Side-chain changes in a minibinder against a DUF2239 domain-containing protein

The target was a DUF2239 domain-containing protein, with this sequence: MSDPSAKSCTAFAGQRLLLAGPLAKVALAVRRSTGVNETVLVFDDATGRIVDLDLRGSDAEILARIAQPPAIYAGRYRSRSEVPSDTTGTDEGQNQKPRGRPKLGVVAREVTLLPRQWEWLADQPGGASAALRRLVDDARKVANSHQQRRAAQEAAYQFMQAIAGDLPGYEEATRTLFADDRSSFENRIAAWPEDIRTYALRLAFGAGDNQGA

The starting binder was a minibinder of 93 residues: SDEVERALREFLEFMREVLEYLRKYPKMRFRAEGYVKVLRELRARGSVNRQILLHLMQLFARILRRAIEETGGRDPKLIELYRRAKEMIKRVQ

The structures and effects described here are predictions from a structural model, plausible but never measured.

The binder met the target mainly through its second and third helices. Helix 2 ran from target residues Y170, E171 and T174, past Q161 and A162, to R49 and I50. Helix 3 faced target T39 and L41, and both helices reached the target loop containing G165 and D166. Each variant was made from the best design so far, called the template, and compared with it. All mutations were in the binder.

1. With F30R, the binder was predicted to hold the target far less tightly. F30, in helix 2, had rested against target Y170, E171 and T174, whereas the arginine variant could not be placed reliably. A flexible, charged chain was probably a poor substitute for a flat ring on this patch. The template kept F30.

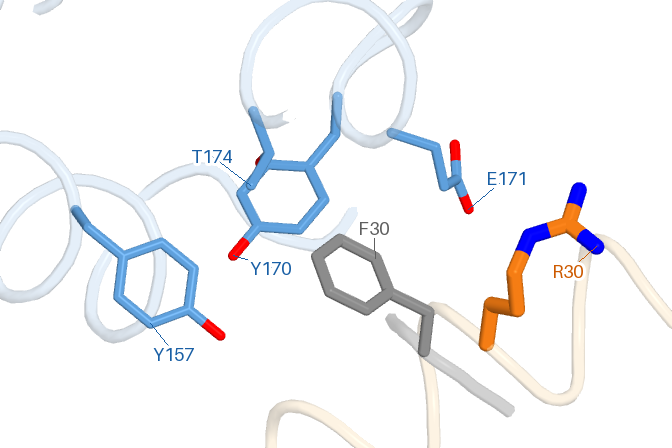
F30R beside target Y157, Y170, E171 and T174, with the old side chain in gray, the new one in orange and target residues in blue. Each close-up shows one of several predicted models, with close polar atoms joined by dashes; the discussion ignores those that don't recur across predictions.

2. The change was R66E, and the computed verdict was strongly destabilizing for binding. R66, in helix 3, had hydrogen-bonded to the backbone of target D166. Glutamate cannot donate such a bond and would bring negative charge near an aspartate, which may explain why no dependable binding mode emerged. The mutation was dropped.

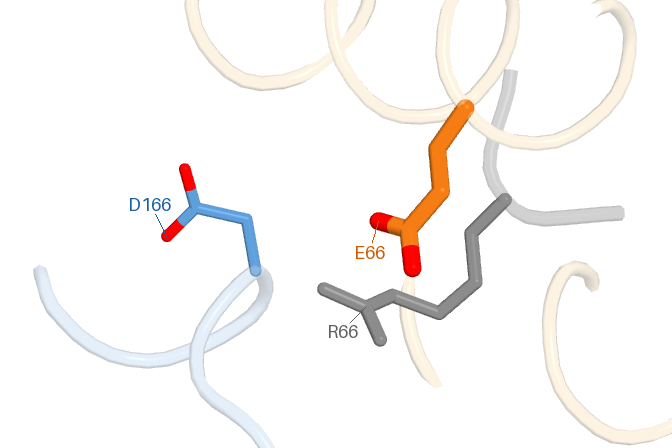
R66E beside target D166.

3. Assessed for binding, the L56I variant was predicted to bind about as strongly as the template. Leucine at this helix 3 position only grazed target A162, and so did isoleucine. Moving the branch point of an equally sized hydrophobic side chain apparently changed little, and L56 stayed.

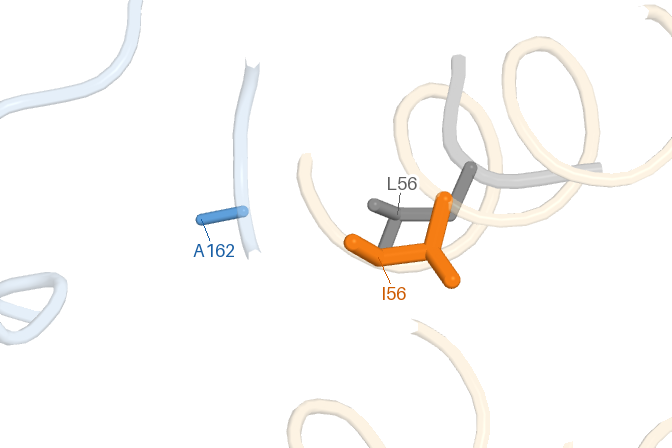
L56I beside target A162.

4. Predicted affinity following F30L decreased sharply relative to the template. The ring that had lain against target Y170, E171 and T174 was gone, and the binder's placement became uncertain. Since leucine is also hydrophobic, the result suggested that this patch needed the size or flatness of phenylalanine. F30 was retained.

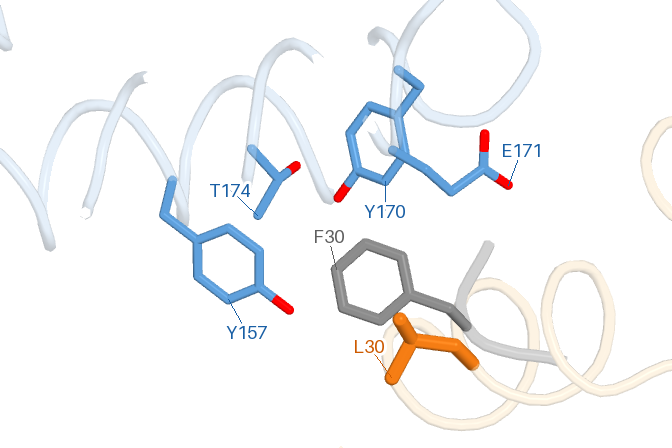
F30L with target Y157, Y170, E171 and T174.

5. With S47R, the modelled binder appeared to bind less tightly. S47, in a binder loop, had sat against target D52 and hydrogen-bonded to it. Arginine instead formed a salt bridge with target D54. That charge pair apparently did not repay the loss of serine's close fit, and the template was unchanged.

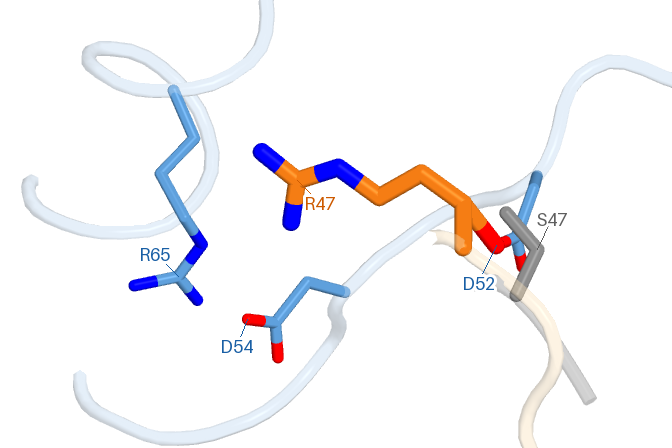
S47R with target D52, D54 and R65.

6. This variant combined K27Y and I63Q, and the prediction was a large destabilization of binding. In helix 2, K27 had packed against target E171, which tyrosine scarcely reached. In helix 3, I63 had leaned on target D166, whereas glutamine hydrogen-bonded to the backbone of target G165. Binder R31 also lost its backbone bonds to target G165 and L167 and its contact with Y170. Neither mutation could be blamed individually, and neither was kept.

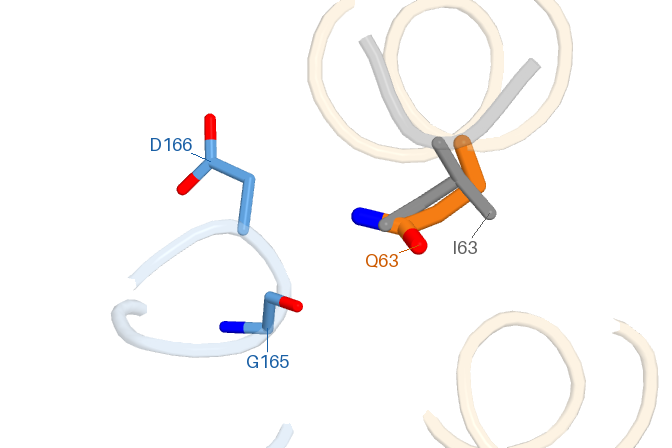
I63Q with target G165 and D166.

7. The R45H variant was expected to bind less strongly than the template. R45, in helix 2, had hydrogen-bonded to the backbone of target I50; histidine, perhaps too short for that bond, lay against target R76. Elsewhere, binder H55 gained a backbone bond to target A162, but binder V38 and I63 lost their packing with target A162 and D166, respectively. R45 stayed.

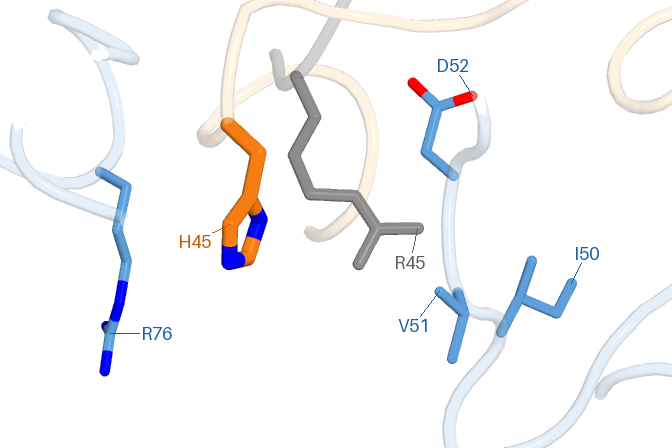
R45H with target I50, V51, D52 and R76.

8. Following L56F and F60S together, computed affinity increased. Both lay in helix 3. Where leucine had only brushed target A162, F56 packed against both I50 and A162 of the target. Position 60 had no lasting target contact before or after. Binder H55 gained a bond to the backbone of target A162, while binder V38 lost contact with that residue. The larger ring plausibly filled spare room, although its effect was not separated from that of F60S. This variant became the template.

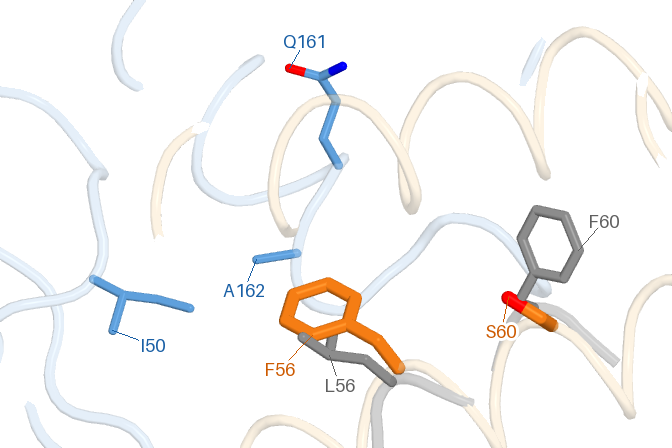
L56F and F60S with target I50, Q161 and A162.

9. With K27M and R31Q, the binder was predicted to bind much less tightly. R31, in helix 2, had bonded to the backbone of target G165 and L167, packed against G165, Y170 and E171, and formed a salt bridge with E171. Glutamine kept only the contacts with target G165, and M27 hardly met target E171. Removing two positive charges near that glutamate may have been costly, but each mutation's share was unknown. Both were discarded.

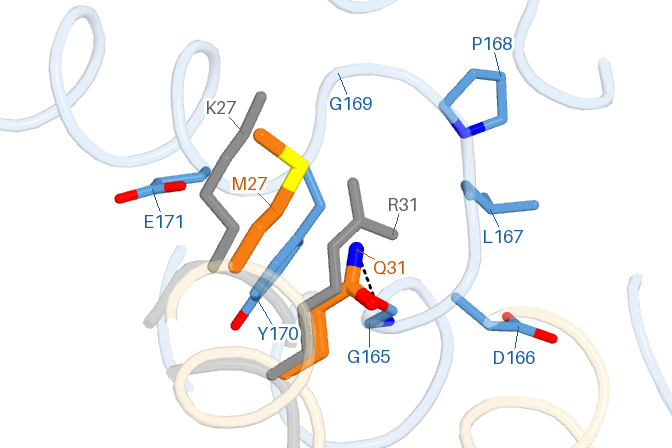
R31Q and K27M with the target stretch from G165 to E171.

10. For R62N, the computed verdict was roughly neutral for binding. In helix 3, arginine's salt bridge with target D166 gave way to a hydrogen bond from asparagine to the same residue. A neutral polar partner seemed sufficient here, but it offered no clear gain, so R62 remained.

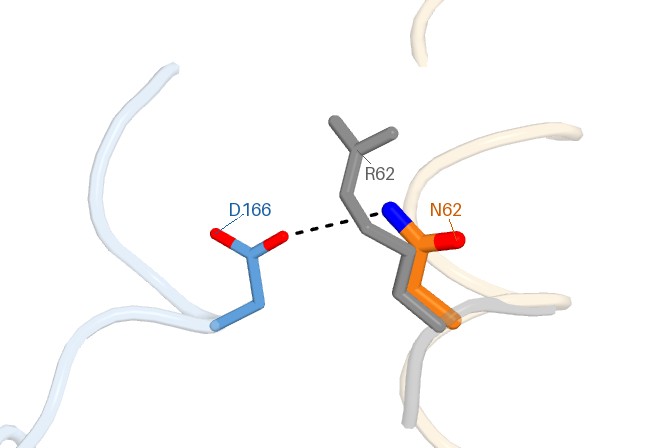
R62N beside target D166.

11. The variant carrying I52A and R62H was modelled as binding far less strongly than the template. In helix 3, I52 had lightly touched target L41 and I50, and R62 had paired with target D166. The variant had no trustworthy bound arrangement, so its contacts could not explain the loss. The tolerance of R62N cast some suspicion on I52A, but histidine might have carried its own cost. Neither was adopted.

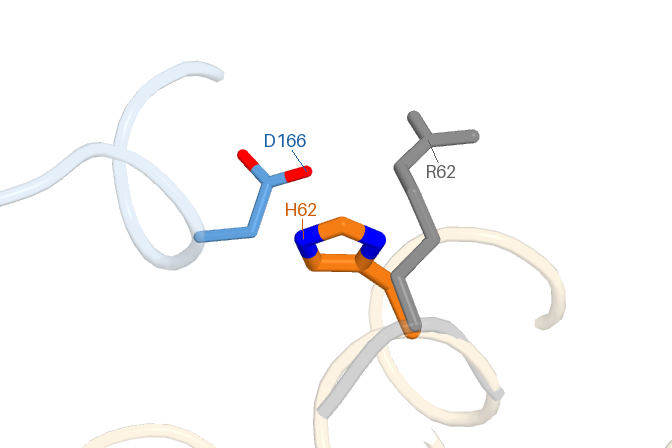
R62H beside target D166, with the variant overlaid on the template's pose.

12. Predicted affinity following R66Q increased over that of the template. Glutamine preserved the hydrogen bond to the backbone of target D166, and binder V38 regained its packing against target A162. Together with R66E, this suggested that position 66 needed a hydrogen-bond donor and could do without positive charge. R66Q joined L56F and F60S in the template.

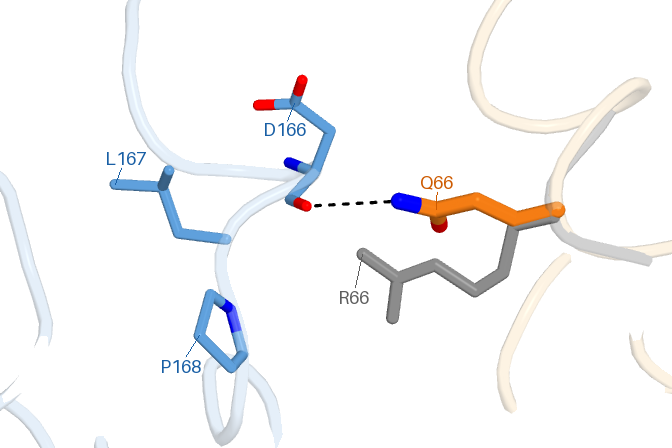
R66Q with target D166, L167 and P168.

13. With Q58E, the binder appeared in the model to bind about as tightly as before. Neither side chain at this helix 3 position made a persistent target contact, which probably explained why the added negative charge mattered little. Q58 was left in place.

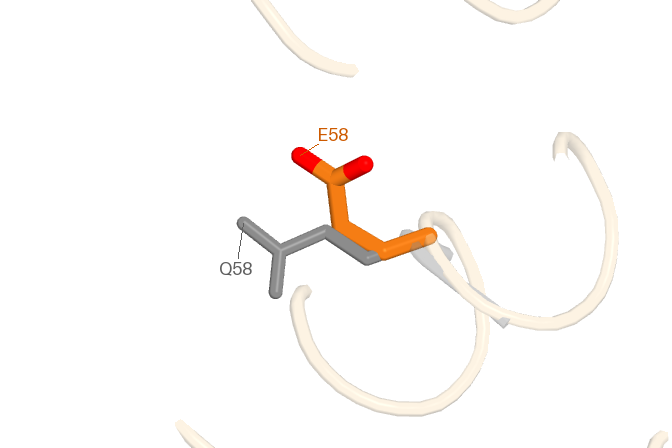
Q58E, with no target residue near enough to be drawn.

14. The change was again F30R, now on the updated template, and the predicted verdict was destabilizing for binding. This time the complex could be placed, but arginine kept none of the ring's contacts with target Y170, E171 and T174. Binder K27 lost its packing with target E171, and binder R31 its packing with target Y170 and E171. New contacts from binder R31 and Y35 to target D166, and from binder Q51 to target T39, evidently did not compensate. F30 stayed.

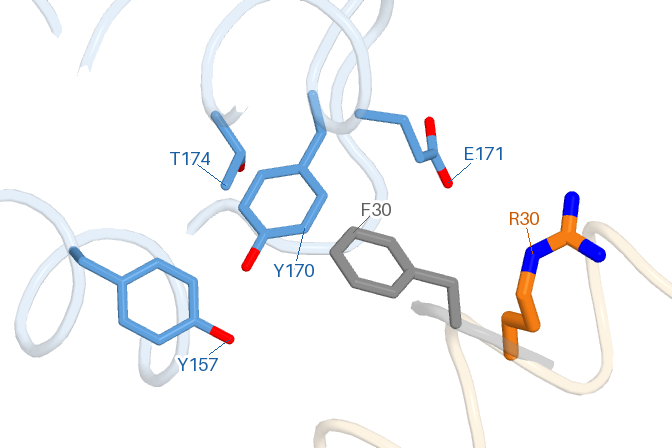
F30R on the updated template, with target Y157, Y170, E171 and T174.

15. Assessed for binding, the Y35P variant was predicted to bind more strongly than the template. Y35, in helix 2, had packed against target Q161 and G165 and bonded to the backbone of G165 and D166. Proline only skimmed target Q161, and binder S47 lost its hydrogen bond to target D52. However, helix 3 gained packing, from L59 and Q66 to target D166 and from I63 to target G165. Proline usually disturbs a helix, but removing the bulky tyrosine may have let helix 3 settle against the target loop. Y35P was carried forward.

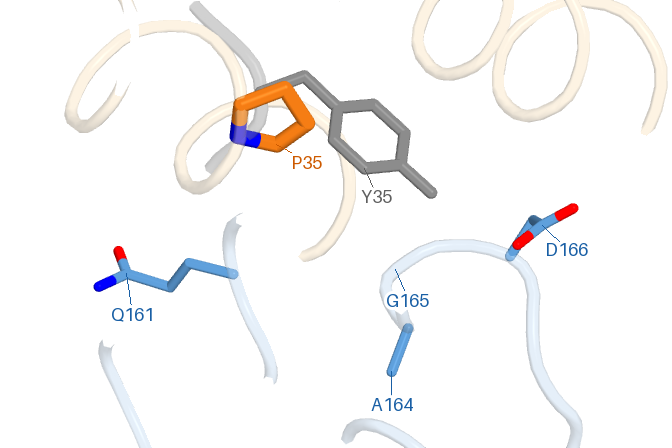
Y35P with target Q161, A164, G165 and D166.

16. Following R31K, computed affinity was approximately maintained. Lysine still lay against target Y170, but lacked arginine's backbone bonds to target G165 and L167 and its packing and salt bridge with E171. The contacts did not explain why this cost so little, although the retained positive charge may have helped. The template kept R31.

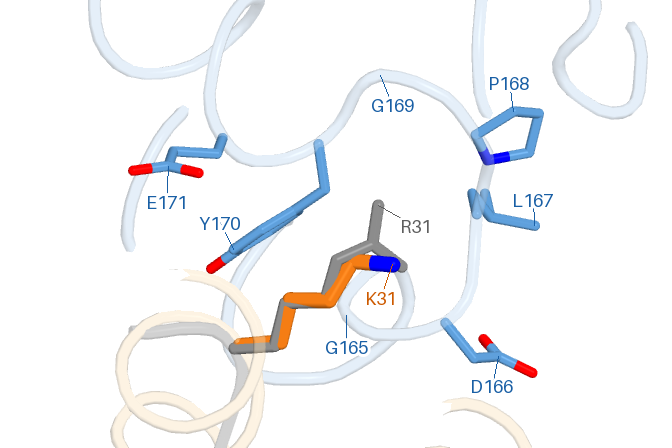
R31K with the target stretch from G165 to E171.

The best design carried Y35P, L56F, F60S and R66Q. It had a confidently modelled interface and was predicted to bind far better than the starting binder. Its sequence was: SDEVERALREFLEFMREVLEYLRKYPKMRFRAEGPVKVLRELRARGSVNRQILLHFMQLSARILRQAIEETGGRDPKLIELYRRAKEMIKRVQ

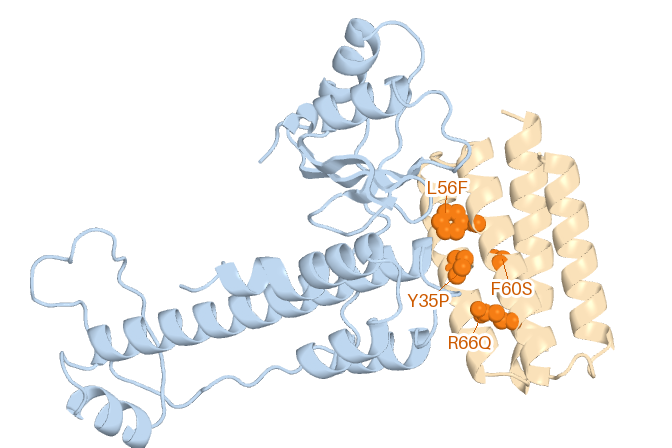
The whole final complex, with the target in pale blue, the binder in pale orange and side chains that differ from the start as orange spheres.

Against this target, the predictions most clearly favored phenylalanine at binder position 30, lying on target Y170, E171 and T174. Nearby, they favored keeping K27 and a positive residue at 31, although K27 was never changed alone. Around target I50, D52 and A162, they preferred the long hydrogen-bond donor R45, the small polar S47 and the bulky F56, the last tested only with S60.

Along the target's G165–D166 loop, the favored binder offered hydrophobic L59 and I63, arginine or asparagine at 62 and the neutral donor glutamine at 66, with proline in place of tyrosine at 35. The predictions argued against arginine or leucine at 30, histidine at 45, arginine at 47 and glutamate at 66, and against the pairs K27Y with I63Q, K27M with R31Q, and I52A with R62H.